Scientist: The target is a DUF503 domain-containing protein from Eubacteriales: MYIQAVKLTFKAEWVSSLKEKRMIVKGLISKASNKFNIAVAEVENQDIHTLITIGFCCISNSAVLCNSICDKVTDFLENNTDALLIETIREDDRLCESEF

The starting binder is an antibody Fv: VH: EVQLQQSGPELVQPGASVKISCKTSGYNFIKSRMHWVKQSHGKSLEWIGGIRPKTGETSYKQSFKDKATLTVDKSSSTAYMELNSLTSEDSAVYYCATNNLEYWGQGTLVTVSA VL: DILLTQSPAILSVSPGERVSFSCRASQSIIFLLHWFQQRINGSPRLLIEYANVLASGIPSRFSGSGSGTDFTLTINSVESEDIADYYCQQDVGSILTFGSGTKLEIK

Folding the sequences together gives this model.
Amino acid sequence: MYIQAVKLTFKAEWVSSLKEKRMIVKGLISKASNKFNIAVAEVENQDIHTLITIGFCCISNSAVLCNSICDKVTDFLENNTDALLIETIREDDRLCESEF
Amino acid sequence: EVQLQQSGPELVQPGASVKISCKTSGYNFIKSRMHWVKQSHGKSLEWIGGIRPKTGETSYKQSFKDKATLTVDKSSSTAYMELNSLTSEDSAVYYCATNNLEYWGQGTLVTVSA
Amino acid sequence: DILLTQSPAILSVSPGERVSFSCRASQSIIFLLHWFQQRINGSPRLLIEYANVLASGIPSRFSGSGSGTDFTLTINSVESEDIADYYCQQDVGSILTFGSGTKLEIK
């Protein structure tokens, strides 16, 4: 089993309140969840109104498929906000195959 | 309104090159990968390659790596594909498409005649 | 190399009938499968994204299903404007592949 986790940080310079930021974050998470049916959430910088940090993950029996889905989600999130993507962190791992 | 306007039909001789343009408006050109697709008469769609306008990063189908060259002009929001060393097998309609293939150009007919 | 096999090559149905298009991948692509319509002399038009997500502006008579290797596009009541070629497409990795297409004819 392959797993990939991705953390994206966006800079939203125009955002002036945490209430405004939370609306943007909720919108992005809702759109991504609806299109990709994956786990996605705000994972850091919840109290900083000009930073949006979204994490998501994928599991598959293929590393290529995991990476492809994560690339599609990253592209989707970047294209669905005016905020500037400033950091992408990826971690991958492999869980041992079972023998039966 | 999203528009992808391609350059007009081309009639060229074997061995020549052609450069097709795809002028865009109504979406974020810099953030969306641009793809190019070939369709020979009566045949299926064939992906040629793609370019990320922000970075200039390209990817190509292996069979097109020595045939096609993809470029962009960020200032005019225009993508280009150059096809070299043309043969009759290159006669086709060529499309540009973006935003995960949601928006398509009208197609450019290229005819290579002896 | 991921191959997409579409069957049959031609579907001929009457208006109002339900029709289904088949696309099979040579290996699992999970849900990274999309459907396109191309009318005569037209550009391809996105119908379905990611196996089952209806694209913007597409009538609700179109639907997609499947995962893994076997995928289906369905028109629940065919209309005369649906005369077209239909293509499946996968985008695993940085390489895109189209199926050979299925032509829909209306009797």
């Amino acid at each position: 089993m392959y797993i990939q986790a991705v953390k994206l940080t966006f800079k939203a310079e125009w955002v002036s309140s945490l209430k405004e930021k939370r609306m943007i974050v909720k919108g992005l998470i809702s759109k991504a969840s609806n299109k990709f049916n994956i786990a996605v959430a705000e994972v850091e910088n919840q109290d900083i109104h000009t930073l949006i940090t979204i994490g998501f993950c994928c599991i598959s029996n293929s590393a290529v498929l995991c990476n492809s889905i994560c690339d599609k989600v990253t592209d989707f999130l970047e294209n669905n906000t005016d905020a500037l993507l400033i950091e992408t962190i990826r971690e991958d791992d492999r869980l041992c195959e079972s023998e039966f | 309104e999203v528009q992808l306007q391609q350059s007009g039909p081309e009639l060229v001789q074997p061995g020549a090159s052609v450069k097709i343009s795809c002028k865009t408006s109504g979406y974020n050109f810099i953030k969306s990968r641009m793809h190019w697709v070939k369709q020979s008469h009566g045949k299926s769609l064939e992906w040629i390659g793609g370019i990320r306008p922000k970075t200039g990063e390209t990817s190509y189908k292996q069979s097109f790596k020595d045939k096609a060259t993809l470029t962009v002009d960020k200032s005019s929001s225009t993508a280009y594909m150059e096809l070299n060393s043309l043969t009759s097998e290159d006669s086709a309609v060529y499309y540009c498409a973006t935003n995960n293939l949601e928006y398509w150009g009208q197609g450019t007919l290229v005819t290579v005649s002896a | 190399d991921i191959l997409l096999t579409q069957s049959p090559a031609i579907l001929s149905v009457s208006p109002g009938e339900r029709v289904s298009f088949s696309c099979r991948a040579s290996q699992s692509i999970i849900f990274l499968l999309h459907w396109f319509q191309q009318r005569i002399n037209g550009s391809p038009r996105l119908l379905i994204e990611y196996a089952n997500v209806l694209a913007s502006g597409i009538p609700s008579r179109f639907s997609g299903s499947g995962s893994g290797t076997d995928f289906t596009l369905t028109i629940n009541s065919v209309e005369s404007e649906d005369i077209a070629d239909y293509y499946c497409q996968q985008d695993v990795g940085s390489i895109l592949t189209f199926g050979s297409g299925t032509k829909l004819e209306i009797k």

How does it sit?

Colleague: It has no reliable placement on the target. Every structure and binding effect here is computed, not measured. H: and L: mark the binder's heavy and light chains, each numbered sequentially, and unprefixed residues are the target's. Each variant is made from the template, the best design so far.

Scientist: Neither H:Asn99 nor L:Leu32 has a defined partner. Do H:asparagine 99 to valine and L:leucine 32 to arginine improve or worsen binding?

Colleague: They worsen predicted binding. The binder remains unplaced, so contacts cannot explain why.

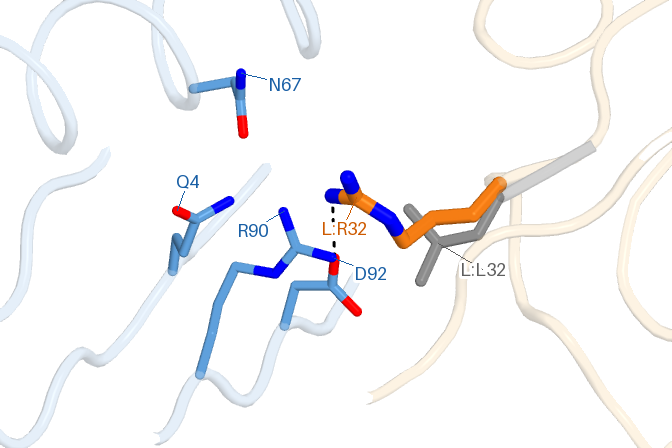
L:leucine 32 to arginine, old binder overlaid on the new pose, with the old side chain gray, the new orange, and target Gln4, Asn67, Arg90 and Asp92 blue. Dashes in these pictures mark polar contacts in a single prediction; a bond that most other predictions lack is treated as absent in the text.

Scientist: How would L:isoleucine 30 to glutamine and L:glycine 93 to serine, also without defined partners, change engagement?

Colleague: They greatly strengthen modelled engagement, and this becomes the template. A pose emerges in which L:Gln30 in CDR-L1 hydrogen-bonds to Ser60, and the backbone of L:Ser93 in CDR-L3 to helical Ser68. Either replacement could be responsible.

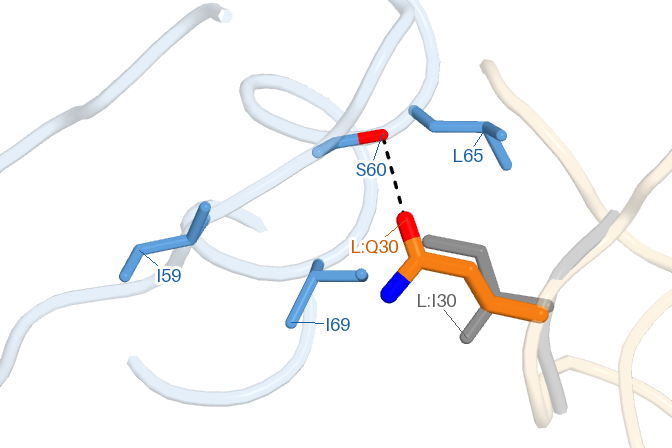
L:isoleucine 30 to glutamine, with Ser60 and Leu65.

Scientist: Take those partners of Ser60 and Ser68. Do L:glutamine 30 to threonine and L:serine 93 to arginine leave binding better or worse?

Colleague: Far worse, by prediction, with no dependable pose. Threonine may fit poorly, or arginine may crowd the helix.

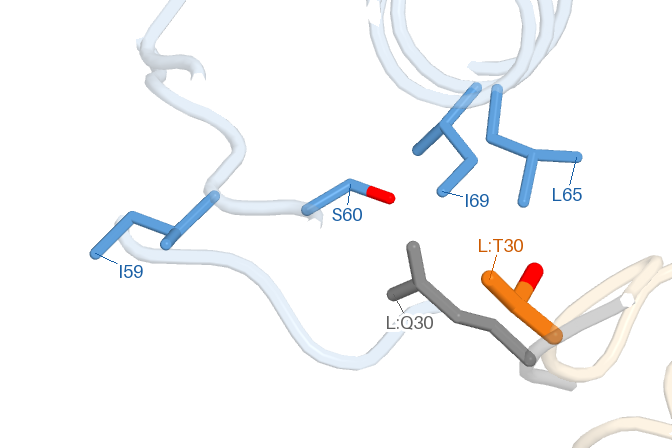
L:glutamine 30 to threonine, with Ser60 and Leu65.

Scientist: L:Tyr50 rests against Lys35, Phe36 and Lys72, while L:Ser93 bonds to Ser68. Do L:tyrosine 50 to tryptophan and L:serine 93 to proline gain or lose affinity?

Colleague: They lose much predicted affinity, and placement becomes uncertain. The larger ring may not fit, or proline may distort the bonding backbone.

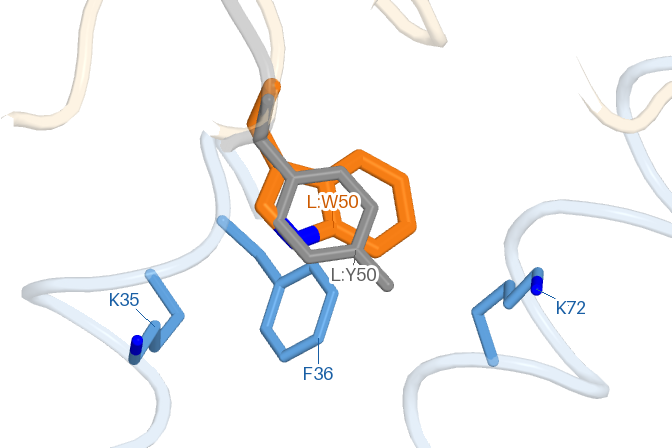
L:tyrosine 50 to tryptophan, with Lys35, Phe36 and Lys72.

Scientist: Do H:serine 32 to leucine, H:arginine 52 to serine and L:aspartate 91 to asparagine do anything? The originals respectively graze Asn79, graze Asp75 and salt-bridge Lys72.

Colleague: Yes, computed binding weakens sharply, leaving no clear pose. Neutralising the partner of Lys72 is one plausible cause.

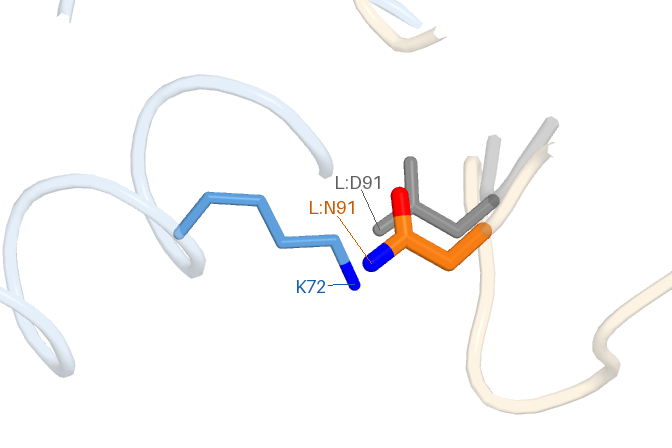
L:aspartate 91 to asparagine, with Lys72.

Scientist: Characterise H:serine 32 to aspartate, H:asparagine 99 to leucine and L:leucine 32 to glutamine. The first two positions skim Asn79 and Asp75 respectively; the third meets Ile69 and Lys72.

Colleague: Severely impaired predicted binding, without a settled pose. Polar glutamine may suit hydrophobic Ile69 poorly, or aspartate may repel nearby target acids.

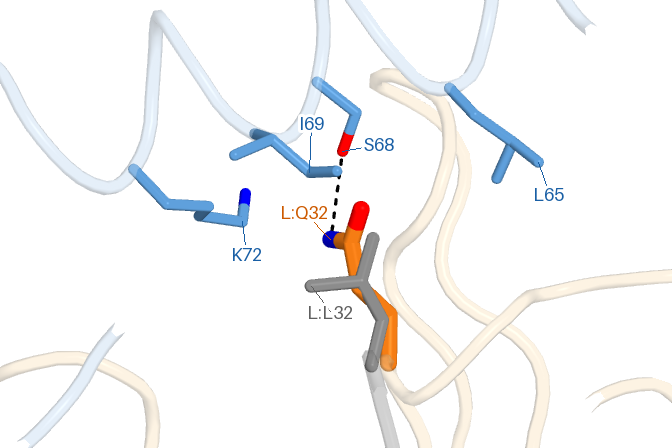
L:leucine 32 to glutamine, with Ile69 and Lys72.

Scientist: Framework L:Glu49 salt-bridges Lys35, as L:Asp91 does Lys72. Do L:glutamate 49 to tyrosine and L:aspartate 91 to glutamate improve or worsen binding?

Colleague: They greatly worsen modelled binding and unsettle the pose. Removing one acid and lengthening the other may disrupt both lysine pairings.

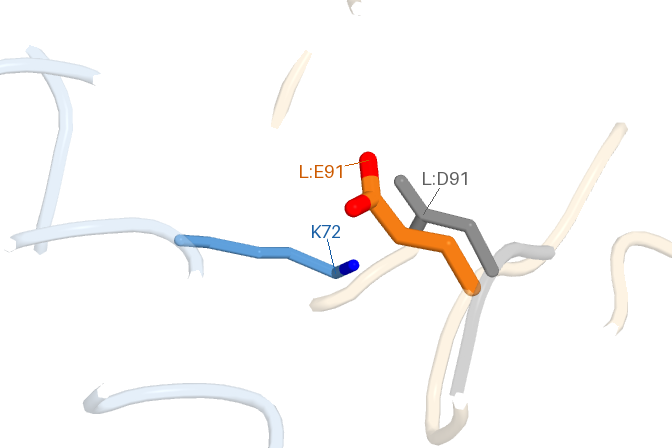
L:aspartate 91 to glutamate, overlaid on the earlier pose, with Lys72.

Scientist: How would H:lysine 31 to asparagine, H:lysine 54 to arginine and H:asparagine 99 to leucine change engagement? H:Lys31 bonds to Glu78's backbone, H:Lys54 lacks a consistent partner, and H:Asn99 grazes Asp75.

Colleague: They strengthen predicted engagement and are carried forward. H:Asn31 hydrogen-bonds to the loop backbone at Thr81 and Ala83, H:Arg54 salt-bridges Glu78 and lies against Leu84, and H:Leu99 meets Asn79. Nearby, H:Asn28 bonds to Asp82, H:Ser32 bonds to Asn79, and H:Arg33 pairs with Asp75. Together, the replacements seem to seat the heavy chain against this acidic patch.

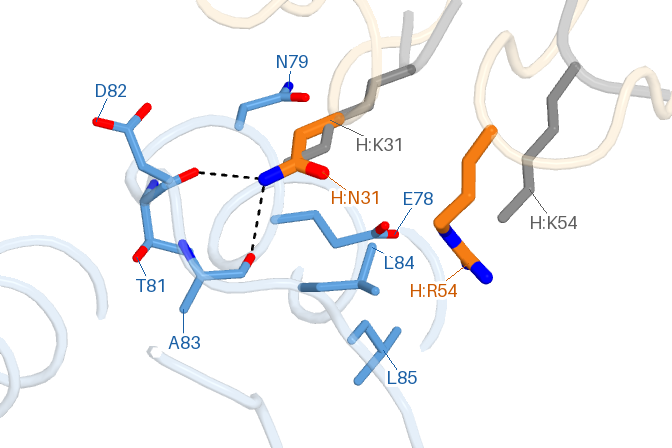
H:lysine 31 to asparagine and H:lysine 54 to arginine, with Glu78, Thr81, Ala83 and Leu84.

Scientist: H:Ser32 now bonds to Asn79, and L:Ser94 brushes Asp71 and Lys72. Is binding better or worse with H:serine 32 to valine and L:serine 94 to lysine?

Colleague: Far worse in the prediction. Valine touches Asn79 without the hydrogen bond, and lysine finds no stable partner. L:Ser93 gains a backbone bond to Lys72, but H:Arg33 and H:Arg54 lose their salt bridges, suggesting the heavy chain shifts.

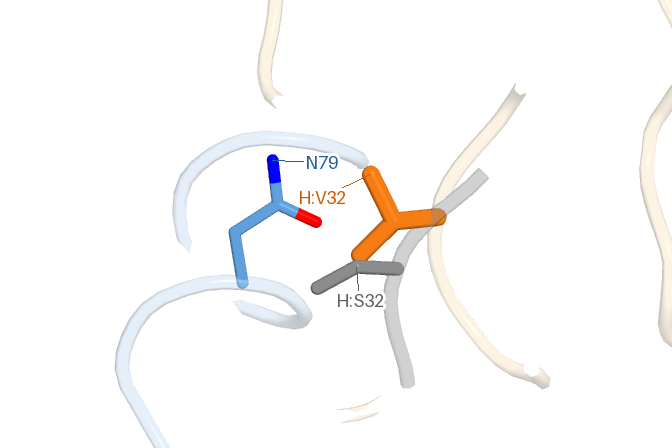
H:serine 32 to valine, with Asn79.

Scientist: Do L:glutamine 30 to aspartate and L:serine 94 to asparagine gain or lose affinity? The glutamine bonds to Ser60 and touches Leu65; the serine brushes Asp71 and Lys72.

Colleague: They gain predicted affinity and join the template. L:Asn94 hydrogen-bonds to Asp71 and Lys72, plausibly because its amide both donates and accepts. L:Asp30 keeps only Leu65, so the Ser60 bond appears dispensable. H:Arg54 also reaches Leu85.

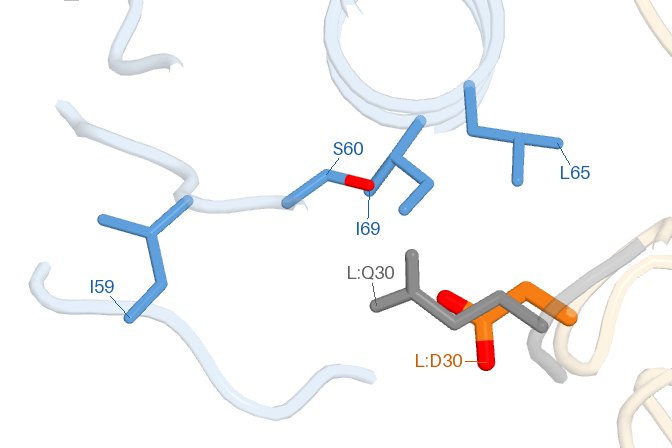
L:glutamine 30 to aspartate, with Ser60 and Leu65.

Scientist: H:Arg33 pairs with Asp75, and L:Asp91 with Lys72. Do H:arginine 33 to tyrosine and L:aspartate 91 to glutamate affect binding at all?

Colleague: Yes, computed binding weakens greatly. Glutamate keeps the Lys72 bridge, whereas tyrosine merely skims Asn79, so losing the Asp75 pairing seems the likelier cause.

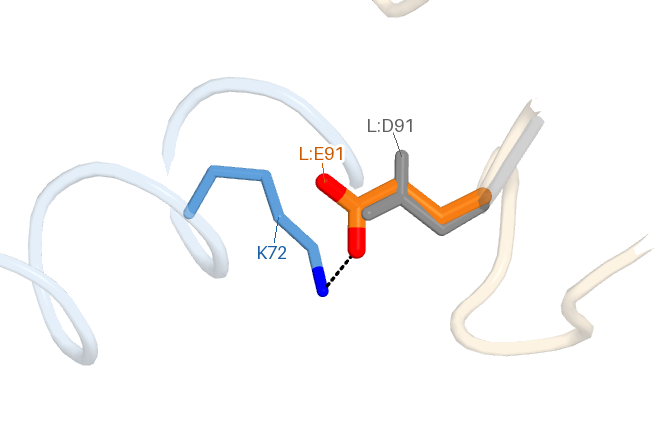
L:aspartate 91 to glutamate, with Lys72.

Scientist: Characterise L:phenylalanine 31 to aspartate with L:aspartate 91 to tyrosine. The phenylalanine nestles against Phe36 and Ile69, while L:Asp91 holds Lys72.

Colleague: Heavily impaired modelled binding, with no trustworthy placement. Putting charge on a hydrophobic patch while removing Lys72's counter-charge probably mismatches both sites.

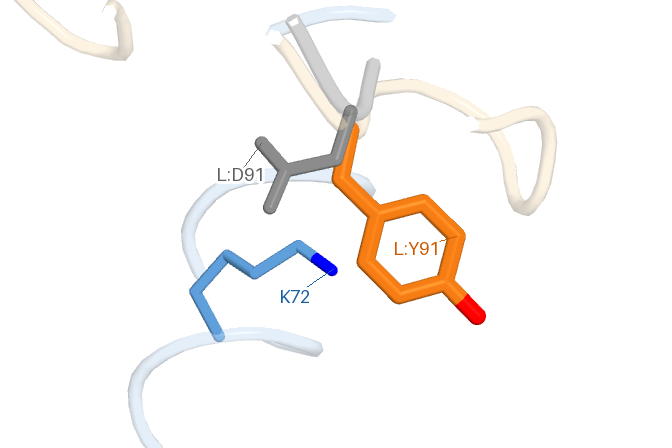
L:aspartate 91 to tyrosine, overlaid on the earlier pose, with Lys72.

Scientist: H:Arg54 engages Glu78, Leu84 and Leu85, and L:Ile29 grazes Leu65. Do H:arginine 54 to histidine and L:isoleucine 29 to tryptophan improve or worsen binding?

Colleague: They worsen predicted binding. Histidine, shorter and mostly neutral, retains only Leu84. Tryptophan reaches Val64, but L:Phe31 leaves Phe36 and H:Arg52 loses a bridge to Asp75. The new packing apparently cannot compensate.

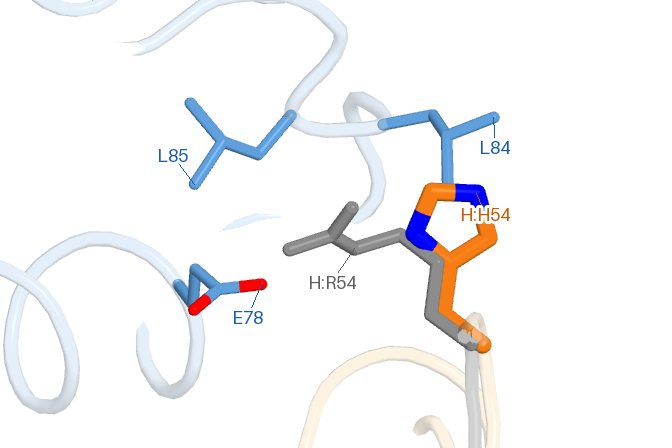
H:arginine 54 to histidine, with Glu78, Leu84 and Leu85.

Scientist: H:Arg52 bridges Asp75 and Glu78, while L:Asp30 touches Leu65. How would H:arginine 52 to asparagine and L:aspartate 30 to glutamate change engagement?

Colleague: They greatly weaken computed engagement. Glutamate keeps Leu65 and bonds to Ser60, but asparagine has no lasting contact, and H:Asn28 and H:Asn31 lose their bonds to the target loop. The missing positive charge probably matters most.

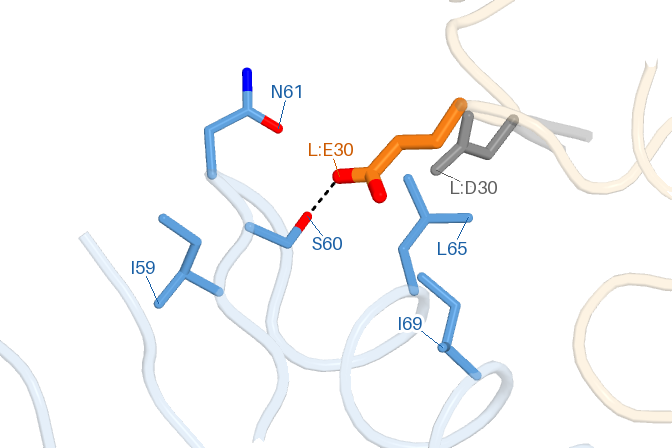
L:aspartate 30 to glutamate, with Ser60 and Leu65.

Scientist: Take those same positions plus L:Leu32, which rests on Ile69. Is binding better or worse with H:arginine 52 to tyrosine, L:aspartate 30 to leucine and L:leucine 32 to asparagine?

Colleague: Far worse, as modelled, and the pose is unresolved. Lost charge pairing and poorer hydrophobic cover for Ile69 could both contribute.

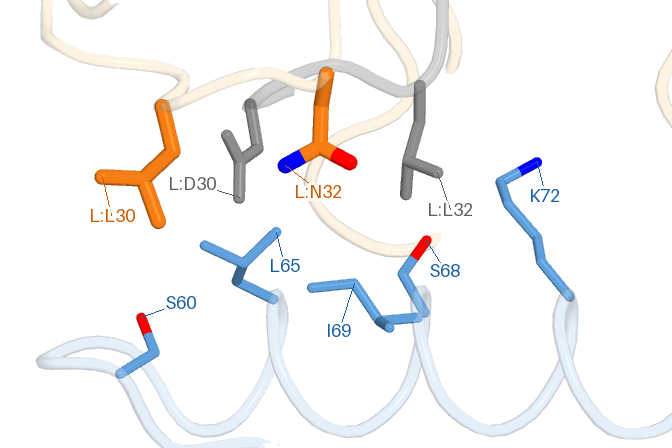
L:leucine 32 to asparagine and L:aspartate 30 to leucine, with Leu65 and Ile69.

Scientist: H:Asn31 bonds to Thr81 and Ala83, L:Leu32 covers Ile69, and L:Tyr50 meets Lys35, Phe36 and Lys72. Do H:asparagine 31 to glutamine, L:leucine 32 to glycine and L:tyrosine 50 to phenylalanine gain or lose affinity?

Colleague: They lose much expected affinity, with no convincing pose. Glycine removes a packing side chain, though the longer amide or missing hydroxyl may also matter.

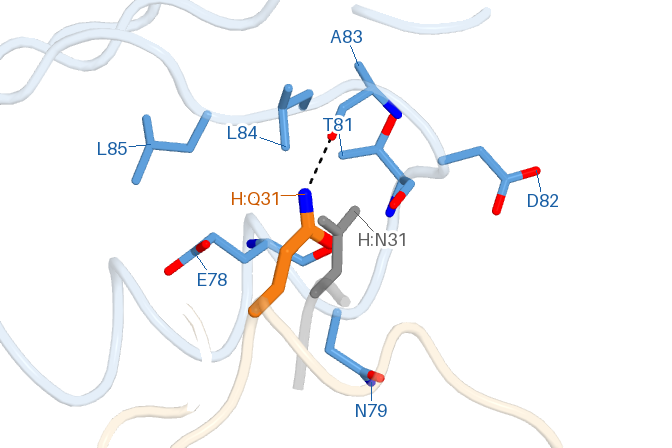
H:asparagine 31 to glutamine, with Glu78, Thr81 and Ala83.

Scientist: Do H:asparagine 28 to threonine, H:asparagine 31 to lysine and H:arginine 54 to lysine do anything? The asparagines hold the loop from Thr81 to Ala83, and the arginine holds Glu78, Leu84 and Leu85.

Colleague: Yes, predicted binding falls steeply. Threonine loses Asp82, H:Lys31 bonds to Asn79 and Thr81 but not Ala83, and H:Lys54 keeps only the Glu78 bridge. H:Arg33 also loses its Asp75 bridge. Charge alone seems insufficient here.

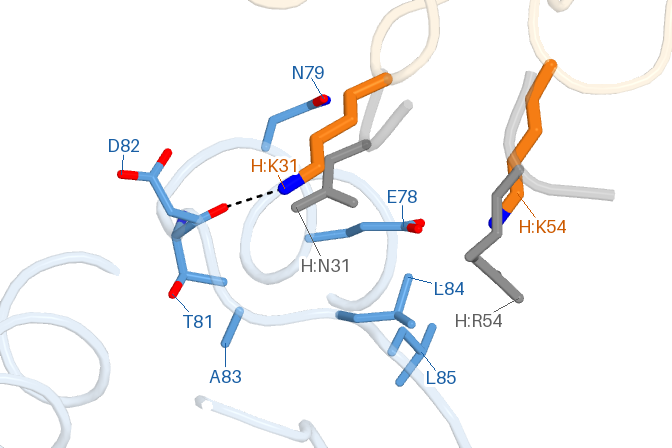
H:asparagine 31 to lysine and H:arginine 54 to lysine, with Glu78, Asn79, Thr81 and Leu84.

Scientist: Characterise H:serine 32 to aspartate with L:serine 28 to asparagine. The former serine bonds to Asn79; the latter skims Leu65.

Colleague: Greatly impaired computed binding. Aspartate still bonds to Asn79, and L:Asn28 bonds to Asn61 and presses on Leu65, but H:Asn28 and H:Asn31 lose their bonds to the target loop. An acid beside this acidic patch may displace CDR-H1.

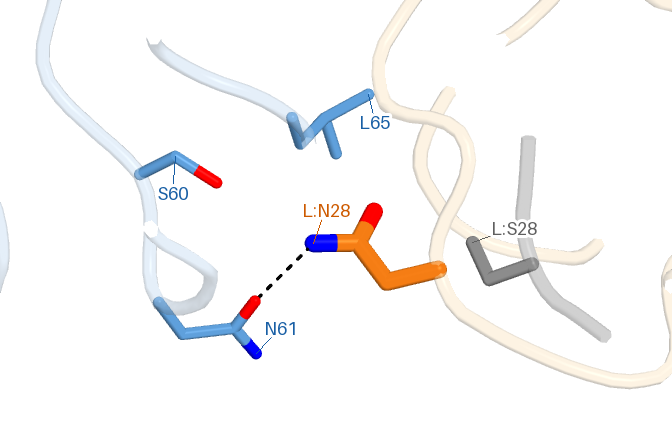
L:serine 28 to asparagine, with Asn61 and Leu65.

Scientist: Which design is best overall?

Colleague: The template carrying H:Asn31, H:Arg54, H:Leu99, L:Asp30, L:Ser93 and L:Asn94: VH: EVQLQQSGPELVQPGASVKISCKTSGYNFINSRMHWVKQSHGKSLEWIGGIRPRTGETSYKQSFKDKATLTVDKSSSTAYMELNSLTSEDSAVYYCATLNLEYWGQGTLVTVSA VL: DILLTQSPAILSVSPGERVSFSCRASQSIDFLLHWFQQRINGSPRLLIEYANVLASGIPSRFSGSGSGTDFTLTINSVESEDIADYYCQQDVSNILTFGSGTKLEIK

Its predicted binding is far better than the starting design's, with moderate confidence in the interface.

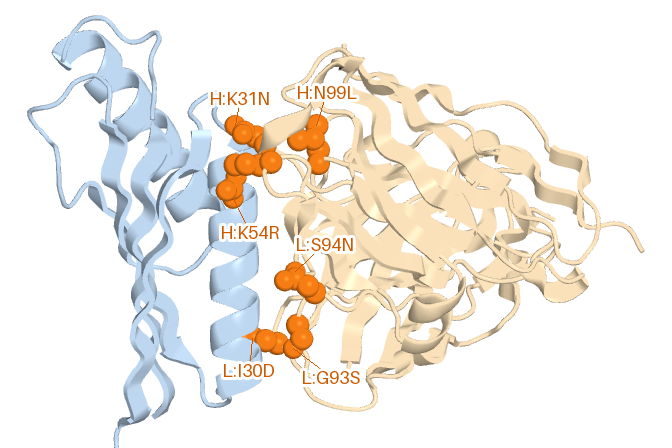
The final complex, target pale blue and binder pale orange, with side chains that differ from the start as orange spheres.

Scientist: What does this target want from a binder?

Colleague: The predictions favor arginines at H:33, H:52 and H:54 facing Asp75 and Glu78. They favor short, neutral hydrogen-bonders at H:28, H:31 and H:32 for Asn79 and the following loop, with H:Leu99 packing alongside.

On the light chain, they favor L:Glu49 and L:Asp91 opposite Lys35 and Lys72, and aromatic or hydrophobic L:Phe31, L:Leu32, L:Tyr50 and L:Val92 over the patch of Phe36, Leu65 and Ile69. Small L:Ser93 and the amide of L:Asn94 suit the helix from Ser68 to Lys72.

Because replacements came in groups, individual preferences remain inferences. The predictions disfavor removing those paired charges, making the hydrophobic contacts polar, and putting bulk or charge at H:32 or L:93.